Side-chain recognition between a minibinder and flagellar protein FliS

The starting design was a 94-residue minibinder of four helices, lying across a largely helical surface of its target, the flagellar protein FliS from Chloroflexota. All structures and outcomes here were computed predictions, with nothing measured at the bench.

Target sequence: MSNLLATQTYRANQVNGASPLDLLLMTYDAALIGCGQNNLSRTINALNLLRDSLDFSYDQEIALGFFRLYQYCADLARKGEFDEVATILRELRDAWAQVKEQYNPAQSLNNIAPSASPQQTPILAQLITAV

Starting design: MKKKKKILKKLKEALAKIVKKFGGDSPLYKKAKKLLEELEEAEESGDEDMEEYLKKLFKFLYEFANKLFGKNFEFFKEKLKKFFEEEEEEEEEE

A model of the two together, with the target as the first chain:
């Protein structure tokens, strides 16, 4: 019994319950891990997944923009420019993560707006002192 | 509010780079741009309803992300699951 098998099952279960934005973030993270490892196969496969999942029927121009962006990143990765790919993807990933943090129609108890730091409110006294 | 606006401005700028460099005219980007401009005008005039307006803008952007995958959502889920399964097998062979 290996930890790899348990990890596989955990990630698959995460995908089953994920919103479209969650899938986007998970796939960006997979590509970013690939870049950090200089792993061309992982990076390309994640980028191709993003590219191939685009729906062109609602707004063709923005979908084409993302399609070309992911192709551009794949071309950079094939040239070994993993740091540049990571810079591009991290900027987008962080922006989308903040959209998710600020708006989640599903049940997100941690999406309560008053927290300035995600690690800072373990004590009820802080809530009592808020004006 | 200042942090939330900075984040929204960065997202708008990233989308603008994508549309300008890689794509053409986009109704969704135009809508996002217009909403951000309205937020900036409300802030400049001292509008007290900034939080309500921010919520509407984040909701729009969340739904924007959903529309990128639209009808391909189930395809995306299936492929991502397979991606993680294949990734773990490759690591195992090393």
């Amino acid at each position: 019994m290996s930890n790899l098998l348990a990890t596989q099952t955990y990630r698959a279960n995460q995908v089953n319950g994920a919103s479209p934005l969650d899938l986007l973030l998970m796939t960006y993270d997979a590509a970013l891990i690939g870049c950090g490892q200089n792993n061309l196969s992982r990076t390309i496969n994640a980028l191709n997944l993003l590219r191939d999942s685009l729906d062109f029927s609602y707004d063709q121009e923005i979908a084409l923009g993302f399609f070309r962006l992911y192709q551009y990143c794949a071309d950079l990765a094939r040239k070994g420019e993993f740091d540049e790919v990571a810079t591009i993807l991290r900027e987008l990933r962080d922006a989308w993560a903040q959209v998710k943090e600020q708006y989640n129609p599903a049940q997100s108890l941690n999406n309560i707006a008053p927290s300035a730091s995600p690690q800072q409110t373990p004590i009820l006294a802080q809530l009592i002192t808020a004006v | 509010m200042k942090k939330k606006k900075k984040i929204l401005k960065k997202l708008k700028e990233a989308l603008a780079k994508i549309v300008k460099k890689f794509g053409g005219d986009s109704p969704l980007y135009k809508k996002a741009k217009k909403l951000l401009e309205e937020l900036e005008e409300a802030e400049e005039s001292g509008d007290e309803d900034m939080e309500e307006y921010l919520k509407k803008l984040f909701k729009f952007l969340y739904e924007f992300a959903n529309k990128l995958f639209g009808k391909n959502f189930e395809f995306f889920k299936e492929k991502l699951k397979k991606f993680f399964e294949e990734e773990e097998e490759e690591e195992e062979e090393e």

The binder's first and third helices rested against the target helix bearing Trp96, Val99 and Tyr103. The loop after its third helix ran beside target residues Ser53 to Asp55, and its fourth helix covered the target's Val15, Met26 and Leu49. Below, every replacement was in the binder, and residues in three-letter form are the target's unless marked otherwise.

The first mutant changed phenylalanine 58 to valine and asparagine 72 to tryptophan. The phenylalanine had touched Val99 and Gln102, and the asparagine had hydrogen-bonded to the backbone of Ser53 and Leu54. This was a better predicted binder and became the running best. In a shifted pose, the valine added Tyr103 and the tryptophan lay against Pro20, Leu23 and Ser53. Burying nonpolar surface may have repaid the lost hydrogen bonds, though neither replacement was tested alone.

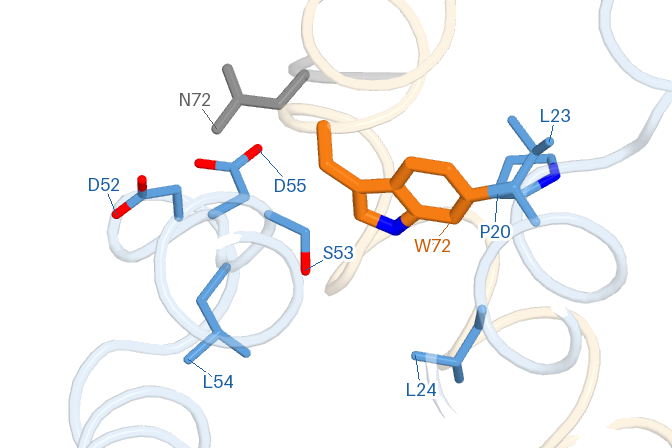
Asparagine 72 (gray) to tryptophan (orange), with target residues in blue, including Pro20, Leu23 and Ser53. Throughout, dashed lines are the polar contacts of just the one model drawn; the text goes by what most predictions agree on, which may be fewer bonds.

Next came asparagine 66 to glutamine and phenylalanine 84 to tyrosine. The former had touched Pro20, the latter Arg11, Ala12 and Val15. The pair was expected to help and was kept. Glutamine stayed on Pro20, while tyrosine met Arg11 and Met26. The binder's Leu80 also reached Met26, suggesting closer seating of the fourth helix.

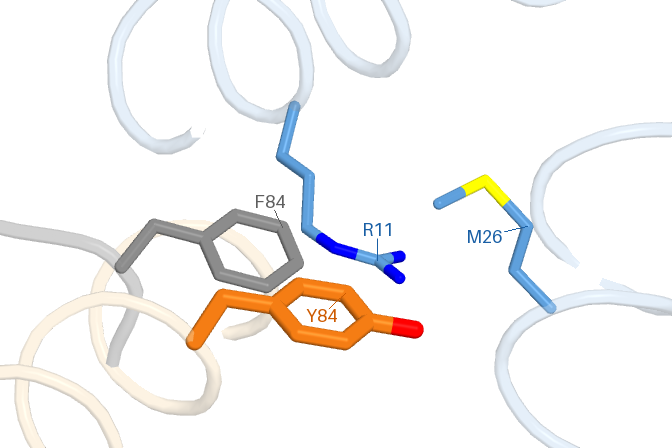
Phenylalanine 84 to tyrosine, beside target Arg11 and Met26.

Leucine 11 to valine and glutamine 66 to threonine altered a leucine lying on Gln98 and Gln102 and a glutamine on Pro20. Predicted binding was poorer, and both were dropped. Threonine kept Pro20, but valine exchanged Gln98 for Ile123, perhaps being too short to span both target glutamines.

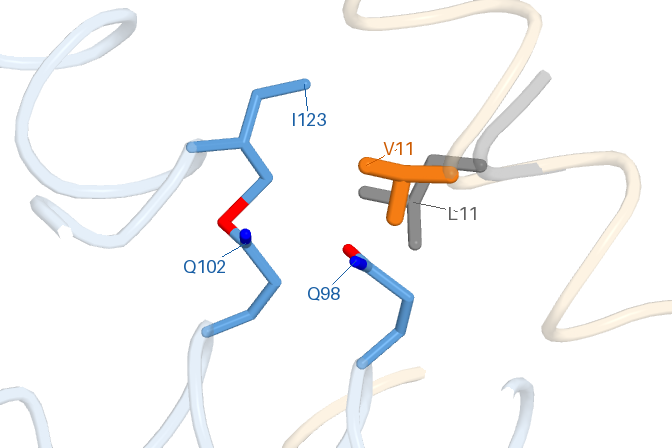
Leucine 11 to valine, near target Gln98, Gln102 and Ile123.

Leucine 28 to asparagine was paired with phenylalanine 76 to lysine. The leucine had rested on Tyr58 and Asp59, the phenylalanine on Leu49. A better predicted binder resulted and took over as the running best. Asparagine hydrogen-bonded to Asp59, and lysine to the backbone of Asp52. Polar side chains plausibly suited these acidic patches.

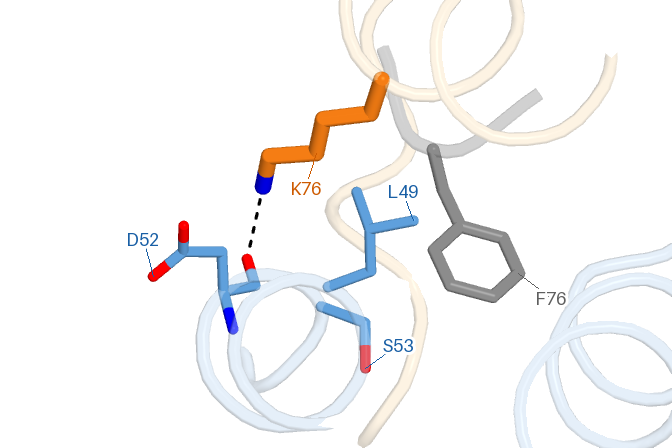
Phenylalanine 76 to lysine, with target Leu49, Asp52 and Ser53.

Another mutant changed lysine 3 to leucine and phenylalanine 83 to isoleucine. The lysine had no regular partner, while the ring had touched Ala30, Ile33 and Arg42. Predicted binding was essentially unchanged, and the running best stood. Position 3 remained unengaged, and isoleucine found Arg42 and Asn45, apparently a fair exchange.

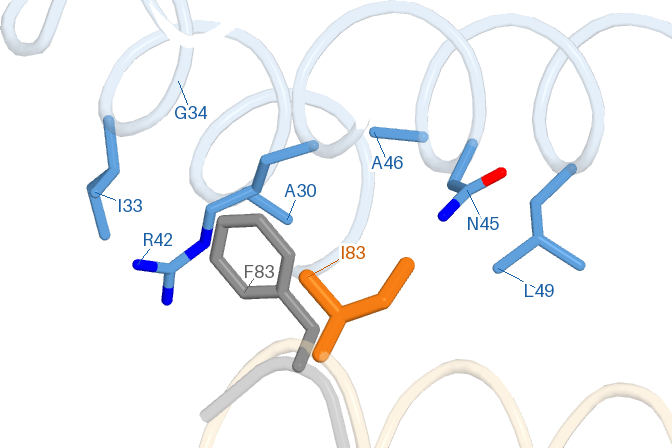
Phenylalanine 83 to isoleucine, among target Ala30, Ile33, Arg42 and Asn45.

Four replacements came together: leucine 68 to asparagine, phenylalanine 69 to valine, glutamate 86 to glycine and glutamate 88 to asparagine. The first two had covered a patch including Leu54, Phe66 and Trp96, while the glutamates had only grazed Arg42 and Leu4. The set was expected to hurt and was discarded. Position 68 retained just its backbone bond to Asp55, valine touched Pro20 and Leu24, and positions 86 and 88 had no lasting contact. Uncovering the hydrophobic patch was the likely cost.

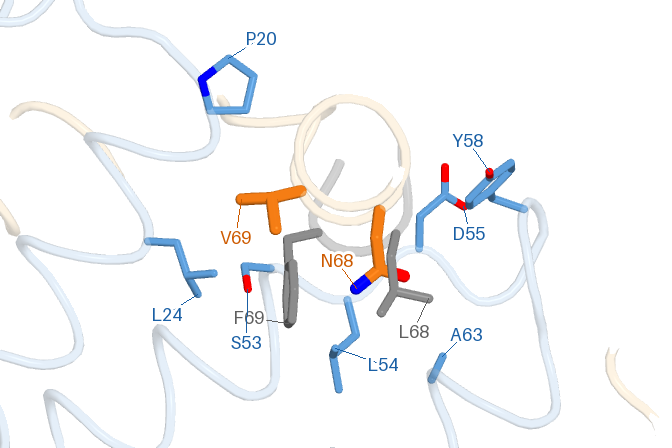
Leucine 68 to asparagine and phenylalanine 69 to valine, near target Leu24, Leu54 and Asp55.

The next mutant combined lysine 17 to methionine, phenylalanine 22 to tyrosine, lysine 59 to leucine and alanine 65 to glycine. Their respective partners had been Glu91 (a salt bridge), Ile62 with Phe66, Tyr103, and Trp96. It was a far poorer predicted binder and was set aside. Leucine kept Tyr103, but methionine moved to Ile128, tyrosine merely brushed Arg68, and glycine scarcely reached Trp96. Lost nonpolar packing probably contributed.

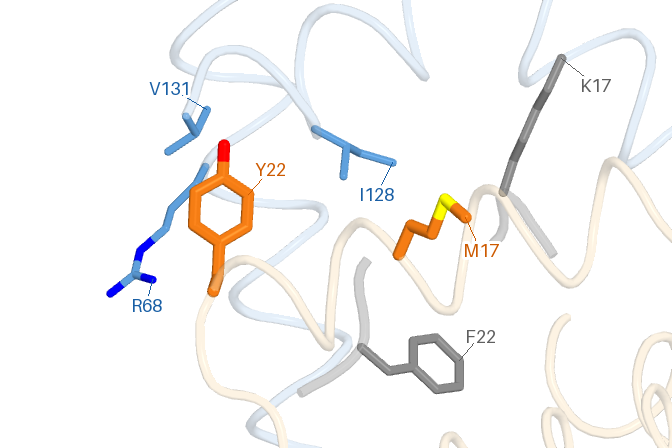
Lysine 17 to methionine and phenylalanine 22 to tyrosine, with target Arg68 and Ile128.

Valine 58 to leucine and leucine 61 to phenylalanine enlarged two neighbors, the first on Gln102 and Tyr103, the second on Val99. They were expected to hurt greatly and were not kept. Both held their partners and the ring added Trp96, but the binder's first helix rearranged its contacts, suggesting crowding.

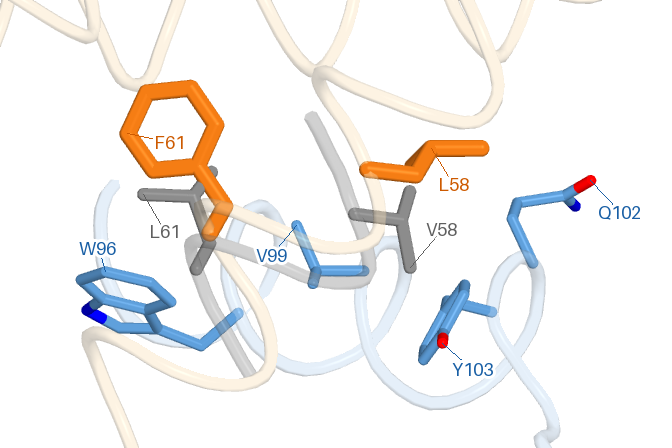
Valine 58 to leucine and leucine 61 to phenylalanine, against target Trp96, Val99, Gln102 and Tyr103.

Isoleucine 18 to tyrosine came with serine 26 to tyrosine. The isoleucine had sat on Ala95 and Trp96, and the serine had hydrogen-bonded to Asp59 and Glu61. This much poorer predicted binder was rejected. The pose shifted, with position 18 moving to Leu69 and Ile88, and position 26 lying on Glu61 and Ile62 without its hydrogen bonds. One or both rings may have been too large.

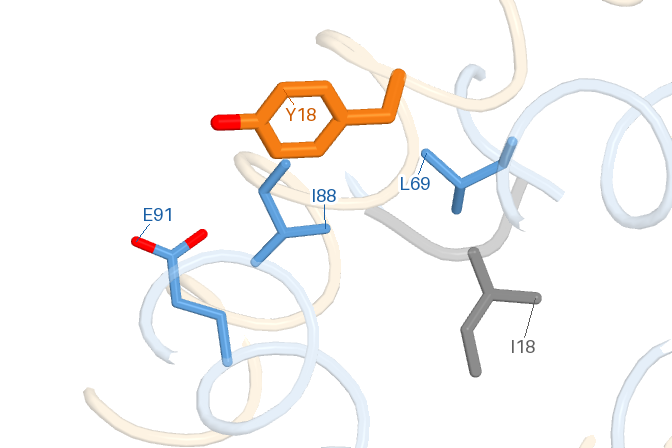
Isoleucine 18 to tyrosine, near target Leu69, Ile88 and Glu91.

Isoleucine 7 to threonine, alanine 14 to lysine, lysine 17 to alanine and glutamate 90 to arginine followed. The isoleucine had lacked a stable partner, the alanine had touched Ala95, and the other two had formed salt bridges with Glu91 and Arg42, respectively. Together they were expected to help, and all four were carried forward. Threonine grazed Ile123, lysine added Gln98, and alanine still touched Glu91. Arginine put a like charge near Arg42, but the binder's Glu87 formed a salt bridge there and its Tyr84 bonded to the backbone of Ala30. These indirect gains may have outweighed the repulsion.

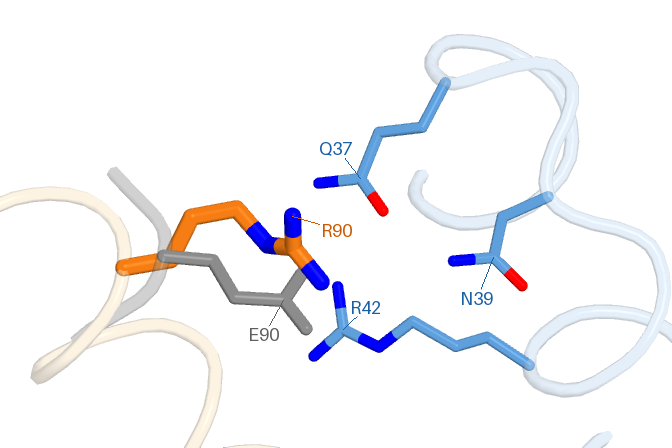
Glutamate 90 to arginine, beside target Gln37, Asn39 and Arg42.

Glutamate 74 to leucine and lysine 76 to methionine removed two charges, one faintly touching Asn16, the other on Leu49 and Asp52. The predicted effect was negligible, and neither was adopted. Leucine made no lasting contact, while methionine lost the bond to the Asp52 backbone but added Ser53, perhaps an even trade.

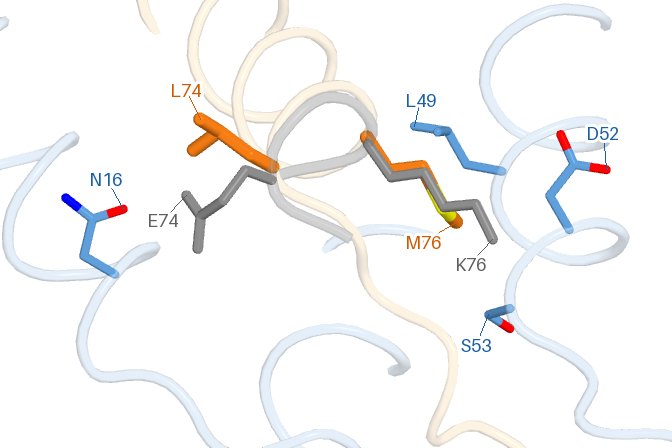
Lysine 76 to methionine and glutamate 74 to leucine, with target Asn16, Leu49 and Asp52.

Lysine 76 to glutamine was then combined with phenylalanine 83 to isoleucine. The lysine had met Leu49 and Asp52, the ring Ala30, Ile33 and Arg42. The mutant was a poorer predicted binder and was dropped. Glutamine kept only Leu49, and isoleucine left Ala30 and Ile33 for Asn45 and Leu49. The earlier tolerance of this isoleucine pointed toward losing Asp52 as the cause, although the background had since changed.

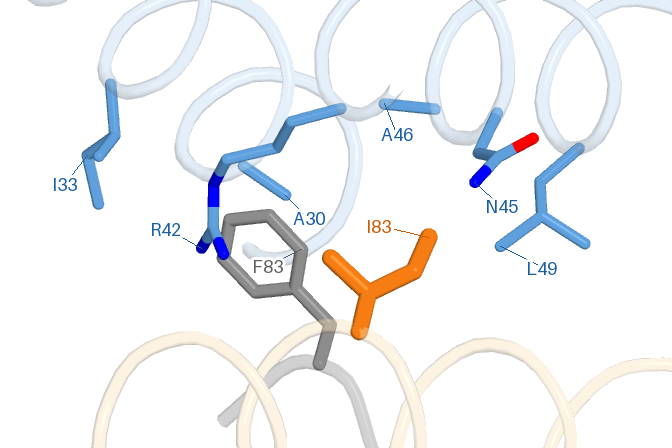
Phenylalanine 83 to isoleucine, near target Ala30, Ile33, Asn45 and Leu49.

Tyrosine 62 to isoleucine accompanied phenylalanine 64 to tryptophan. The tyrosine had spanned Leu21, Val99, Lys100 and Tyr103, and the phenylalanine had touched Tyr58 and Ile62. The pair was expected to hurt severely, leaving the running best in place. The binder could not be reliably positioned, so no contacts explained the result.

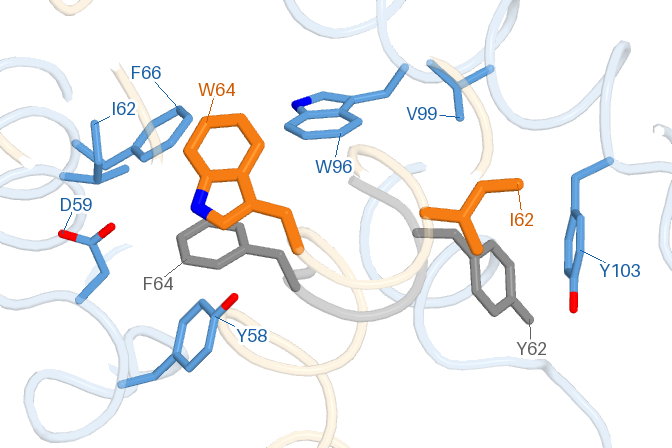
Tyrosine 62 to isoleucine and phenylalanine 64 to tryptophan, with target Tyr58, Ile62, Val99 and Tyr103.

Tyrosine 62 to isoleucine was also tried with tyrosine 84 to valine. The first ring had the partners just described, and the second had touched Arg11, Ala12, Met26 and Ala30. Predicted binding was far poorer, and neither was retained. Isoleucine reached only Val99 and Tyr103, and valine only Arg11, without the hydrogen bonds to the Met26 and Ala30 backbone. The shorter side chains seemed unable to bridge separate parts of the target.

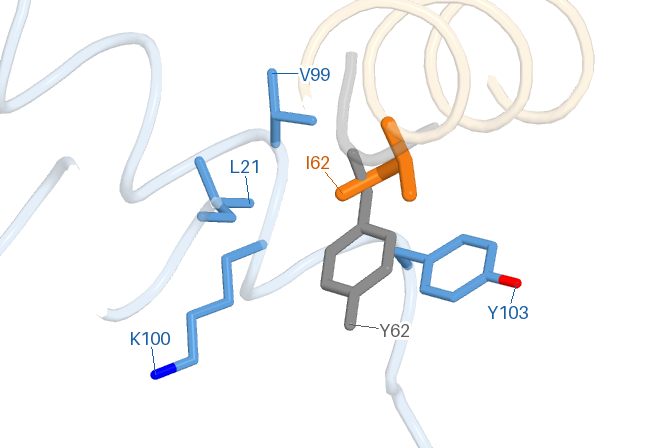
Tyrosine 62 to isoleucine, among target Leu21, Val99, Lys100 and Tyr103.

A further mutant changed lysine 4 to methionine, valine 58 to phenylalanine, phenylalanine 64 to methionine and lysine 81 to phenylalanine. These had touched, in order, Leu127, Gln102 with Tyr103, Tyr58 with Ile62, and Ala12 with Val15. It was a much poorer predicted binder and was discarded. As the pose moved, position 4 disengaged, 58 lost Tyr103, 64 lost Ile62, and 81 turned to Tyr10, Gln14, Leu23 and Met26. The new rings may have displaced the binder.

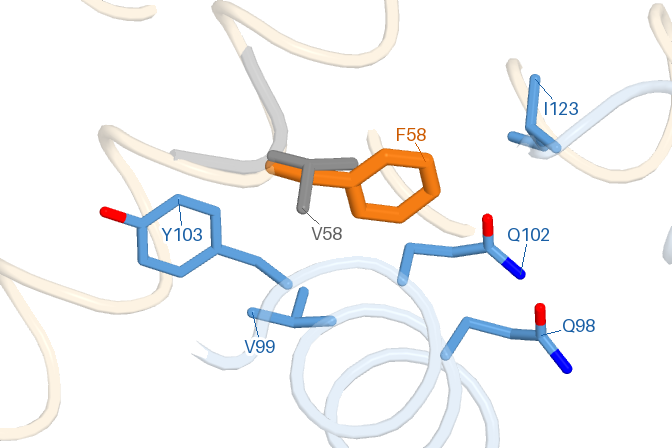
Valine 58 to phenylalanine, near target Gln98, Val99, Gln102 and Tyr103.

Leucine 61 to methionine and glutamate 74 to glutamine altered a contact with Val99 and a marginal one with Asn16. They were expected to hurt and were left out. Glutamine had no regular partner, and methionine added Trp96, while the binder's Phe69 lost Phe66, Tyr70 and Trp96, possibly through competition for space.

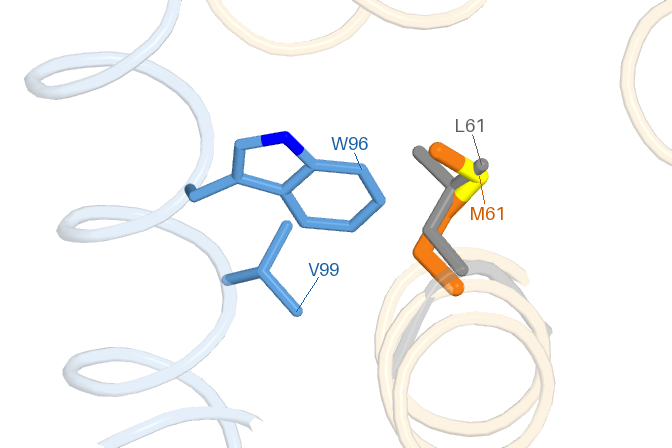
Leucine 61 to methionine, against target Trp96 and Val99.

The best design overall therefore carried binder residues Thr7, Lys14, Ala17, Asn28, Val58, Gln66, Trp72, Lys76, Tyr84 and Arg90. It was a far better predicted binder than the start, with a confidently modelled interface.

Final design: MKKKKKTLKKLKEKLAAIVKKFGGDSPNYKKAKKLLEELEEAEESGDEDMEEYLKKLVKFLYEFAQKLFGKWFEFKKEKLKKFYEEEEEREEEE

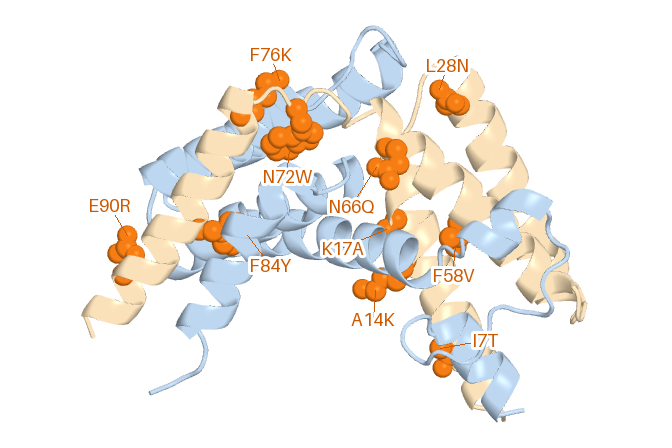
The whole final complex, with the target pale blue, the binder pale orange and side chains differing from the start as orange spheres.

The predictions favored large hydrophobic groups at the heart of the interface: binder Leu68 and Phe69 over the target's Leu54 and Phe66, binder Trp72 beside Leu23, and bridging tyrosines at binder positions 62 and 84. They also favored compact aliphatic residues at binder positions 18, 58 and 61, hydrogen-bonding partners for Asp59 at 26 and 28, and a long side chain reaching Asp52 from 76. Designs fared worse when they added bulk at 18, 26, 58 or 61, or trimmed the anchors at 62, 68, 69 and 84. Since replacements always came in groups, each preference remained an inference.